Notebook: nanobody substitutions against an archaeal ester cyclase

The target is an ester cyclase from Archaea, possibly one domain of a longer protein.

Target sequence: MSIEDNKRIVLRFFEEGPSKGDLRAADELLAPNFALHTPLPSAPGIKGMNDVITACRSAFEHLNVTVEDMVAEEDKVAARFTARGIHKGAFMDLVPTGKSITMTGIEIFRIENGKIAELWGEANLLGLMQQLGILPPLGQ

Starting nanobody: DVQLQASGGGSVQAGGSLRLSCVASQNLPSNAIVGWYRQVPGSQRERVALIIFGFIAYAGSVEGRFTISRDNAKNSIYLQMNNLKPEDSAVYYCRAYSGKAYWGQGTQVTVSS

Structure prediction before any mutation:
């Protein structure tokens, strides 16, 4: 697979999963032994990824995830993203706040045999918690 | 199915201290969201302390006096409560979230003036 093919797989995953909520289409991009590494509490594997997508989409109205940039080398793609939405549903049992949020993050994807085999996800969860009023701004 | 057992409540005079403990029946993932809540009769349950995504958050009324901690090896969550006030009197509940929410049975804290 070329680096450009790997980038296309990752971009399509963002479109089908978090942006559209088409879990069947998103799962077709995941390897059967897919491994998920996320700071969010989740089940392992594909189930964990589906649960995270579902939780985010149910918690944030008008959820929009934009891929801002991608870099790739060998079997890995790093994608920088911005997620936006309105906190209208429960999120990890956090009571809806009604607040608009913007959260940035980077995910690293390992591609194997034309499928996403592994994902390491990190995001600005501190900024998210501050926007939701769970934590104070830094320096306060 | 995870069960949480809260203990350590009791009666104490204002200015005193108590340490609440909460033991999970099974290992919780290290990134499980854990916390302490309290409820006074006739009121909604309120968040007192939370460990979420590696951050610790406190209700403003207890900040500086209460400390939440977690011992993953013992499957335990603690709340150290110092400089207790009569308004801290409540039933205290521990909670864990890991795909599903789990609640402990309450433990009564009574602070006399």
């Amino acid at each position: 697979m070329s680096i450009e093919d790997n980038k296309r797989i990752v971009l399509r995953f963002f479109e089908e999963g978090p942006s559209k909520g088409d879990l069947r289409a998103a799962d077709e991009l995941l390897a059967p032994n897919f491994a998920l590494h996320t700071p969010l509490p989740s089940a392992p594997g594909i189930k964990g990824m589906n649960d995270v997508i579902t939780a985010c989409r149910s918690a944030f109205e008008h959820l929009n995830v934009t891929v801002e940039d991608m870099v790739a080398e060998e079997d890995k793609v790093a994608a920088r993203f911005t997620a936006r939405g309105i906190h209208k549903g429960a999120f990890m049992d956090l009571v809806p706040t009604g607040k608009s949020i913007t959260m940035t993050g980077i995910e690293i994807f390992r591609i194997e045999n034309g499928k996403i085999a592994e994902l390491w996800g990190e995001a600005n969860l501190l900024g998210l918690m501050q926007q939701l009023g769970i934590l104070p701004p830094l320096g306060q | 199915d995870v069960q949480l057992q809260a203990s350590g409540g009791g009666s104490v005079q204002a200015g005193g201290s108590l340490r609440l403990s909460c033991v999970a029946s099974q290992n919780l993932p290290s990134n499980a969201i854990v916390g302490w809540y309290r409820q006074v009769p006739g009121s909604q349950r309120e968040r007192v302390a939370l460990i979420i995504f590696g951050f610790i958050a406190y209700a403003g009324s207890v900040e500086g006096r209460f400390t939440i901690s977690r011992d993953n090896a013992k499957n335990s969550i603690y709340l150290q409560m110092n400089n207790l006030k009569p308004e801290d009197s409540a039933v205290y509940y521990c909670r864990a979230y890991s795909g599903k929410a789990y609640w402990g049975q309450g433990t009564q804290v009574t602070v006399s003036s």

Every structure and every outcome described here is computed, not measured.

The first round makes three substitutions in CDR2 of the starting nanobody: Leu50Ser, Ile52Val and Phe55Tyr. Together they are predicted to weaken binding greatly, so the starting design stays the best so far. Before the change, Ile52 packs against Leu94 and Met129 of the target, and Phe55 against the target's Leu125, Leu126 and Leu135. The changed trio gives no reliable modelled placement, so its new contacts can't be read. A likely reason is that Ser50 and Tyr55 bring hydroxyl groups to a greasy surface while Val52 offers less bulk, but the three effects can't be separated.

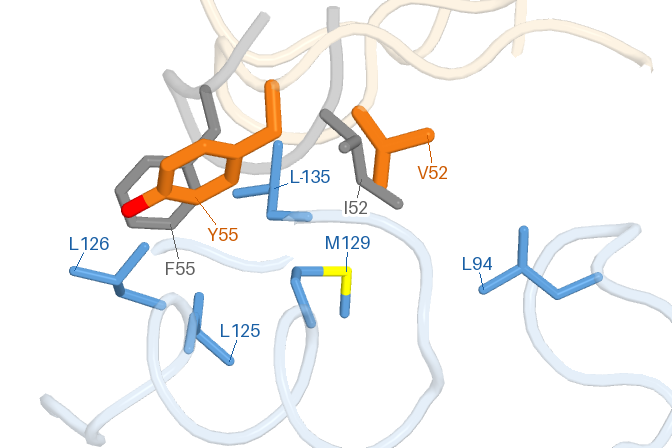
Close-up of Phe55Tyr and Ile52Val, with the old side chains gray, the new ones orange and the target's Leu94, Leu125, Leu126, Met129 and Leu135 blue. Here and below, any dashes link polar atoms that lie close in one sampled model; the description keeps to bonds found in a majority of the models.

Next come Ile52Leu and Ile56Leu, again both in CDR2. The pair is expected to hurt binding, and it is not kept. Leu52 still packs on the target's Met129 but loses Leu94, and the unchanged Phe55 loses its packing on Leu125. Residue 56 only grazes the target's Leu135 before and after. Leucine is as greasy as isoleucine but branches differently, so shape at position 52 may be what matters.

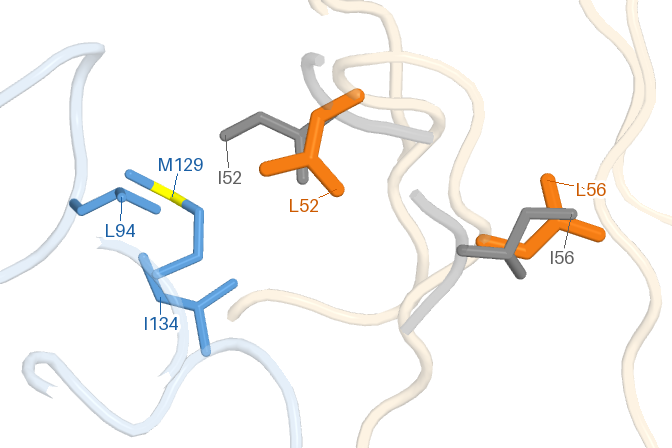
Close-up of Ile52Leu and Ile56Leu beside the target's Leu94, Met129 and Ile134.

A single substitution follows in CDR2, Phe53Leu. Predicted affinity is lower, and Phe53 stays in the best design so far. The phenylalanine packs on four target residues: Leu40, Met92, Leu125 and Met129. Leu53 keeps only Leu40 and Leu125, and the neighboring Ile52 loses Leu94. The smaller, non-aromatic side chain probably can't span the same greasy patch.

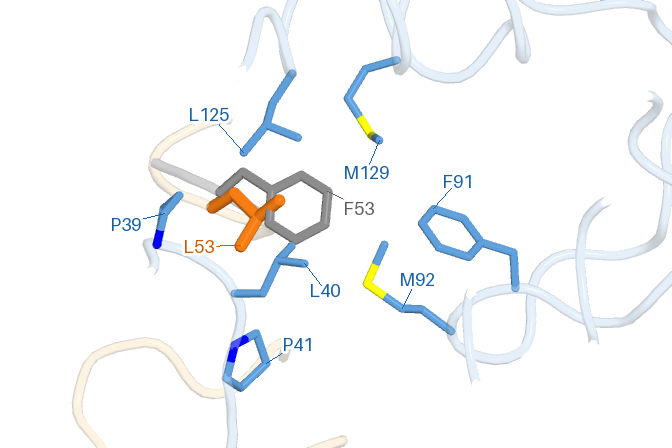
Close-up of Phe53Leu among the target's Pro39, Leu40, Pro41, Phe91, Met92, Leu125 and Met129.

Phe55Gly, also in CDR2, is tested alone. Predicted binding is about the same, and the design carried forward keeps Phe55. Removing the side chain gives up packing on the target's Leu125, Leu126 and Leu135. In the model, though, the binder's Ile52 now packs on Leu135, and Arg95 gains a hydrogen bond to the backbone of the target's Met92. These gains may offset the loss.

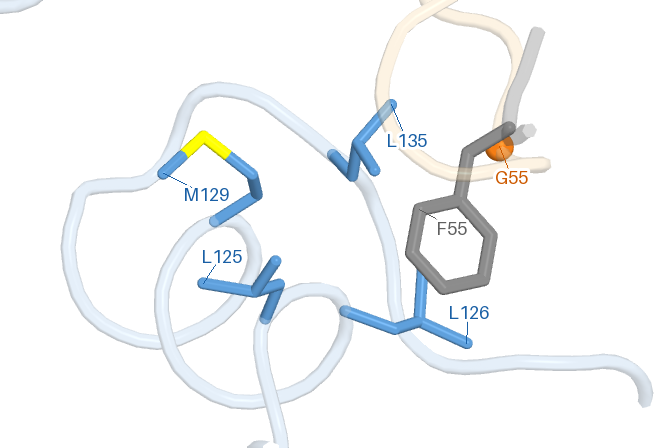
Close-up of Phe55Gly near the target's Leu125, Leu126, Met129 and Leu135.

This round joins Ile33Leu in CDR1 to Arg95Gly in CDR3. The pair is predicted to destabilize the complex badly and is dropped. In the best design so far, Ile33 packs on the target's Pro41 and Met92, while Arg95 packs on Asp93 and forms a salt bridge with it. The changed binder has no dependable modelled position. Glycine has no charge to offer Asp93, a probable part of the problem, though the round can't apportion blame.

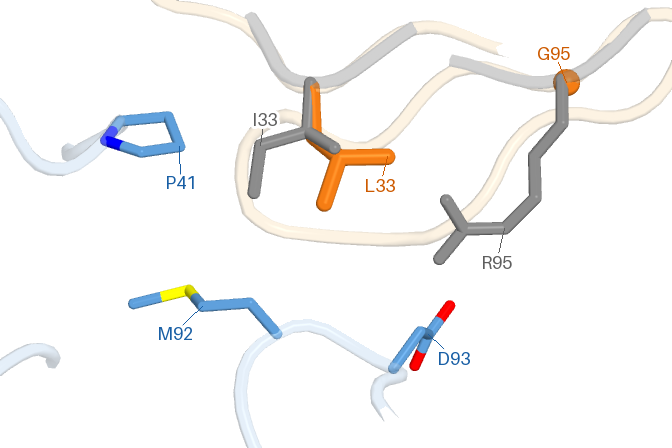
Close-up of Ile33Leu and Arg95Gly, laid onto the earlier design's pose, with the target's Pro41, Met92 and Asp93.

Gly99Leu, in CDR3, is the next single substitution. Predicted binding is stronger, and Leu99 is carried forward as part of the new best design. Gly99 has no steady contact with the target; Leu99 packs on the target's Ser42 and Ala43. Tyr97 gives up its packing on Pro41 in exchange. The added greasy side chain likely covers surface that glycine leaves open.

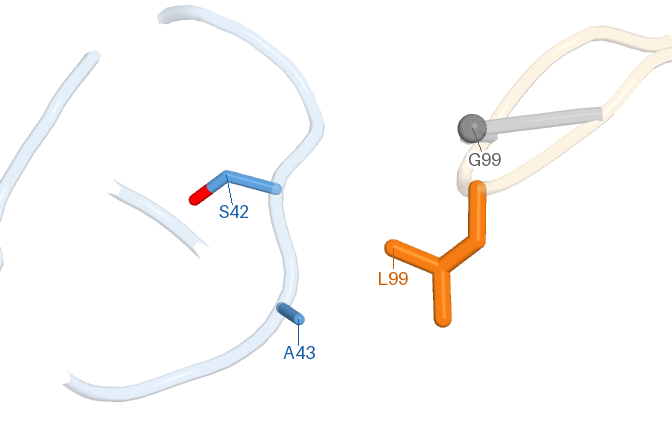
Close-up of Gly99Leu beside the target's Ser42 and Ala43.

Three CDR2 substitutions are now made on top of Leu99: Ile52Asp, Phe53Tyr and Ala57Gly. The combination is expected to hurt severely, and none of it is kept. Ile52 had been packing on the target's Leu94 and Met129, Phe53 on Leu40, Leu125 and Met129, and Ala57 on Ile134. No trustworthy placement remains to show what replaces them. A negative charge at position 52, facing leucine and methionine, is a plausible culprit, but the other two changes are not cleared.

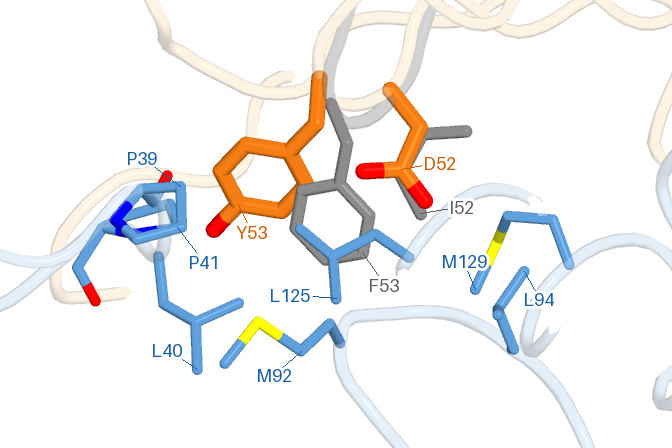
Close-up of Phe53Tyr and Ile52Asp, laid onto the earlier design's pose, with the target's Pro39, Leu40, Pro41, Met92, Leu94, Leu125 and Met129.

Ala57Asp in CDR2 is paired with Tyr97Asn in CDR3. Predicted affinity is far lower, so both original residues stay. Ala57 packs on the target's Ile134 and Tyr97 on its Met92, and the model of the changed pair can't be placed with confidence. Asp57 would set a charge against a greasy isoleucine, and Asn97 lacks tyrosine's aromatic ring; either or both could be responsible.

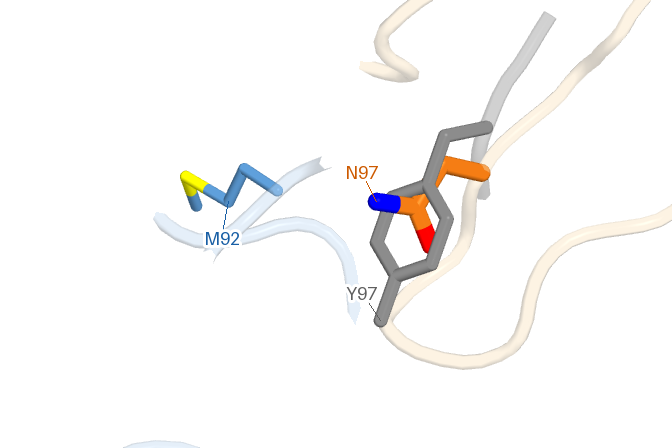
Close-up of Tyr97Asn and the target's Met92.

Asn31Asp changes one CDR1 residue. It is predicted to weaken binding, and Asn31 is retained. The asparagine side chain hydrogen-bonds to the backbone of the target's Pro39 and Leu40 and packs on Pro41. Asp31 has only slight contact with Leu40, Pro41 and Ser42, and Leu99 loses its packing on Ala43. The two side chains are nearly the same size, so the new negative charge is the likelier reason.

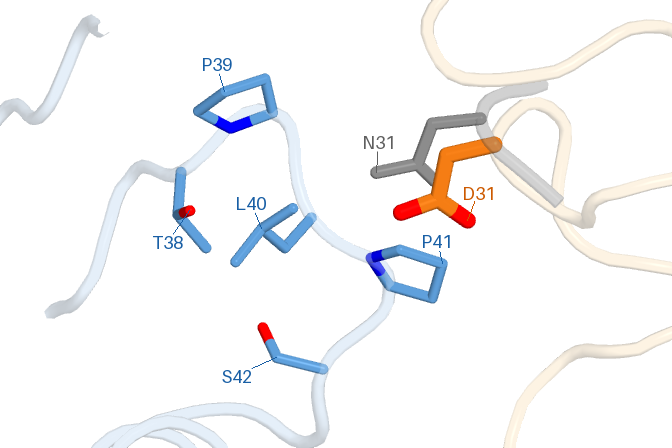
Close-up of Asn31Asp with the target's Thr38, Pro39, Leu40, Pro41 and Ser42.

Ile56Leu returns, this time with Arg95Lys in CDR3. The pair is predicted to stabilize the complex, and both substitutions join the best design so far. Lys95 keeps both the packing and the salt bridge with the target's Asp93, as expected when one positive charge replaces another. Leu56 touches Leu135 as lightly as Ile56 did. These contacts don't explain the gain, nor show which change brings it.

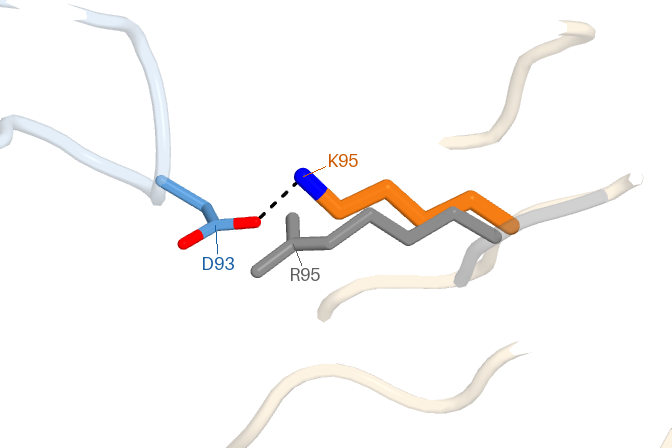
Close-up of Arg95Lys and the target's Asp93.

Phe53His, Tyr97Trp and Ser98Thr are introduced together. Predicted binding is much weaker, and the best design is unchanged. Phe53 packs on the target's Leu40, Leu125 and Met129, Tyr97 on Met92 and Asp93, and Ser98 barely meets Pro41. The altered trio yields no confident placement. Histidine is more polar than phenylalanine and may suit the greasy patch poorly, but the other two substitutions could contribute.

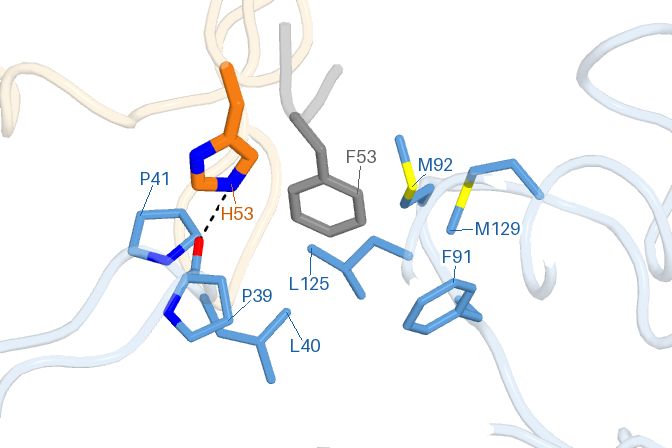
Close-up of Phe53His among the target's Pro39, Leu40, Pro41, Phe91, Met92, Leu125 and Met129.

Ile52Val is combined with Lys95Arg, which restores the starting residue at 95. The pair is expected to hurt a great deal and is set aside. Ile52 packs on the target's Met129 and Lys95 bridges to Asp93, but the new arrangement isn't reliably modelled. Arginine made the same salt bridge in earlier designs, so suspicion leans toward the smaller valine, without proof.

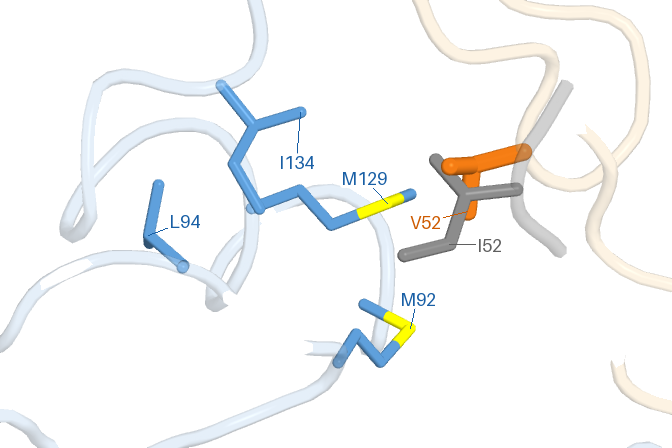
Close-up of Ile52Val near the target's Met92, Leu94, Met129 and Ile134.

Phe55Gly comes back alongside Tyr97Trp. Predicted affinity drops sharply, and Phe55 and Tyr97 both remain. Gly55 gives up the packing on the target's Leu125, Leu126 and Leu135. Trp97 gains Pro41 and keeps Met92 but loses Asp93, while Ile52 picks up Leu135 and Phe53 picks up Met92. With gains on both sides, the contacts don't account for so large a fall. Gly55 alone was roughly neutral in an earlier background, which makes Trp97 a suspect, though not a proven one.

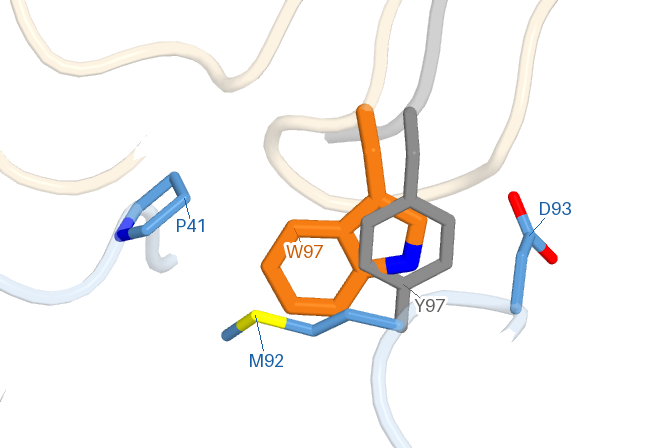
Close-up of Tyr97Trp with the target's Pro41, Met92 and Asp93.

Leu50Tyr and Leu56Val alter two CDR2 positions. The complex is predicted to be far less stable, and neither is adopted. Tyr50 actually gains: it packs on the target's Ile134 and hydrogen-bonds to its backbone, where Leu50 barely reached. Yet Ala57 loses Ile134 and Ile33 loses Pro41, while residue 56 still only brushes Leu135. The larger tyrosine may crowd out its neighbors' contacts.

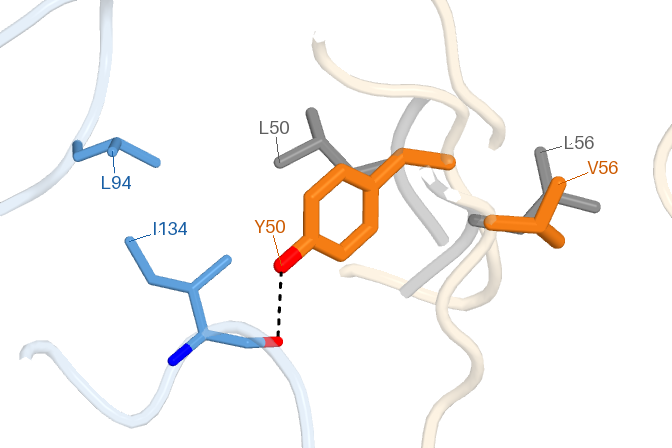
Close-up of Leu50Tyr and Leu56Val beside the target's Leu94 and Ile134.

Leu99Gln tests CDR3 on its own. Predicted binding is essentially level, and Leu99 stays in the design. Gln99 still packs on the target's Ala43 but loses Ser42. A side chain of similar length seems able to do much the same job at this spot, even when it is polar.

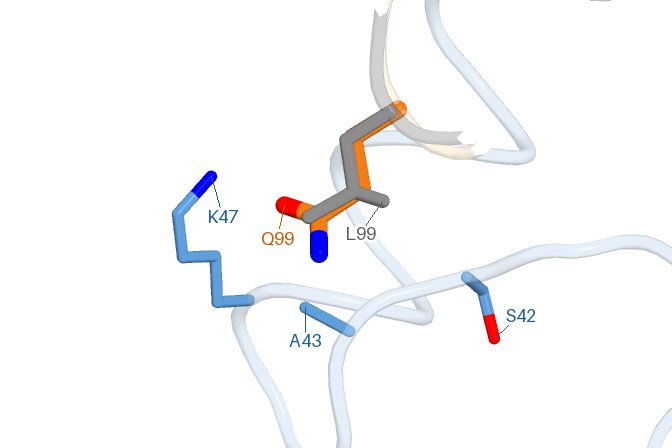
Close-up of Leu99Gln near the target's Ser42, Ala43 and Lys47.

Asn31Lys and Ile33Ser in CDR1 are joined by Phe55Leu in CDR2. Predicted binding is stronger, and all three enter the new best design. Lys31 hydrogen-bonds to the backbone of the target's Thr38 and packs on Pro39 and Pro41. Ser33 keeps only a light touch on Met92, and Leu55 packs on Leu126, Met129 and Leu135. Ile52 and Phe53 both gain Met92, and Phe53 also gains Phe91, while Leu99 loses Ala43. The extra greasy packing plausibly helps, but the credit can't be divided among the three.

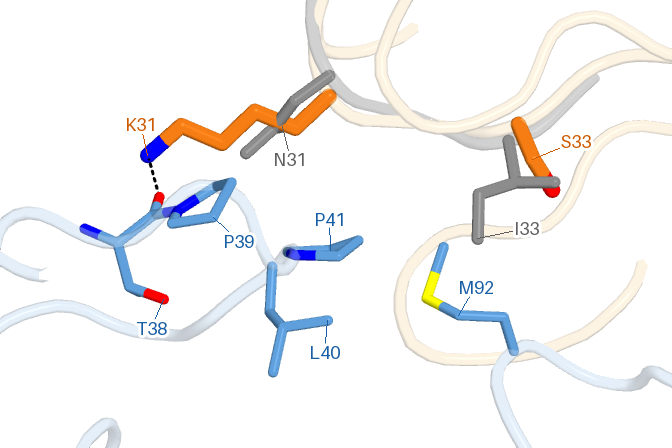
Close-up of Asn31Lys and Ile33Ser with the target's Thr38, Pro39, Leu40, Pro41 and Met92.

Lys95Gly and Ser98Gln change two CDR3 residues. The pair is predicted to weaken binding greatly, so Lys95 and Ser98 are kept. Gly95 has no steady contact with the target, while Gln98 gains packing on Pro41. The binder's Tyr37 and Arg47 take up Asp93 instead, Arg47 through a salt bridge, but Ile52 loses Leu94 and Phe53 loses Phe91 and Met92. Replacing the charge from elsewhere probably shifts the binder off its greasy contacts.

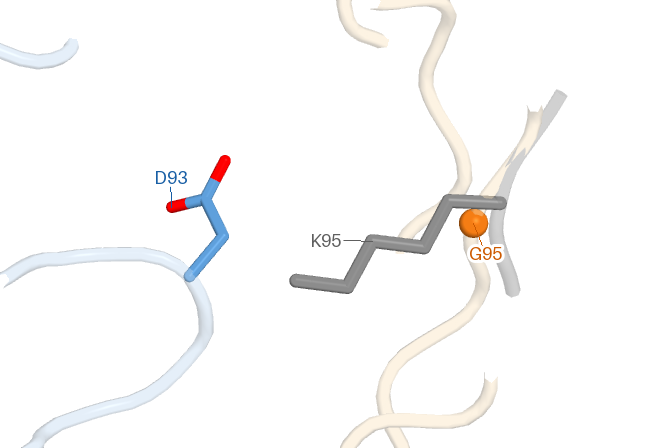
Close-up of Lys95Gly and the target's Asp93.

Phe53Leu is tried again, now with Leu99Met. Predicted affinity is much lower, and neither substitution is carried forward. Leu53 keeps the target's Leu40, Met92 and Leu125 but loses Phe91 and Met129. Met99 gives up Pro41 for a faint touch on Asp51. The loss of phenylalanine's broad aromatic face fits the earlier result at 53, though Met99 may add to the damage.

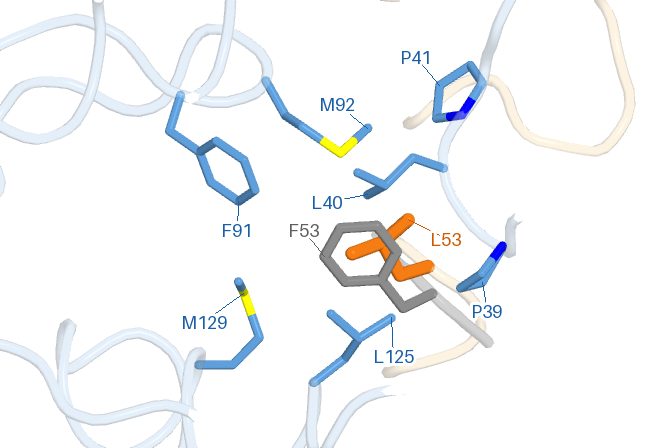
Close-up of Phe53Leu among the target's Pro39, Leu40, Pro41, Phe91, Met92, Leu125 and Met129.

The overall best is therefore the design from the round with Asn31Lys, Ile33Ser and Phe55Leu, which also carries Gly99Leu, Ile56Leu and Arg95Lys. Its predicted binding is far stronger than that of the starting nanobody.

Final nanobody: DVQLQASGGGSVQAGGSLRLSCVASQNLPSKASVGWYRQVPGSQRERVALIIFGLLAYAGSVEGRFTISRDNAKNSIYLQMNNLKPEDSAVYYCKAYSLKAYWGQGTQVTVSS

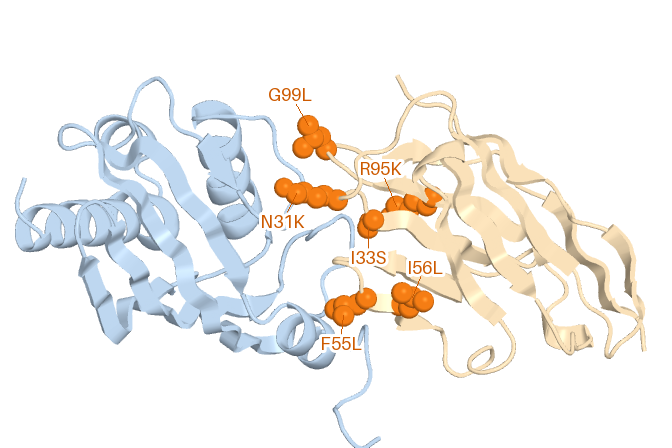
The whole final complex, with the target pale blue, the binder pale orange and the side chains that differ from the start shown as orange spheres.

Taken together, the predictions favor a binder that sets a greasy CDR2 against the target's leucines and methionines and anchors its edges with polar and charged groups. Position 53 wants phenylalanine: leucine alone weakens predicted binding, and tyrosine and histidine appear only in failed combinations. Position 52 favors isoleucine, since leucine, valine and aspartate all sit in losing sets, though never alone. Position 55 is more forgiving, with glycine neutral by itself in one background and leucine part of a winning trio. Ala57 is best left small and uncharged, on the limited evidence of two failed combinations.

At position 95, a positive charge should face the target's Asp93; lysine and arginine both make the salt bridge, and glycine fails in both pairs that include it. Position 31 suits a side chain that can hydrogen-bond to the target's backbone near Pro39, as asparagine and lysine do, and aspartate is better avoided. Tyr97 is worth keeping, although its replacements were never tested alone. Position 99 gains from leucine over glycine, with glutamine about as good.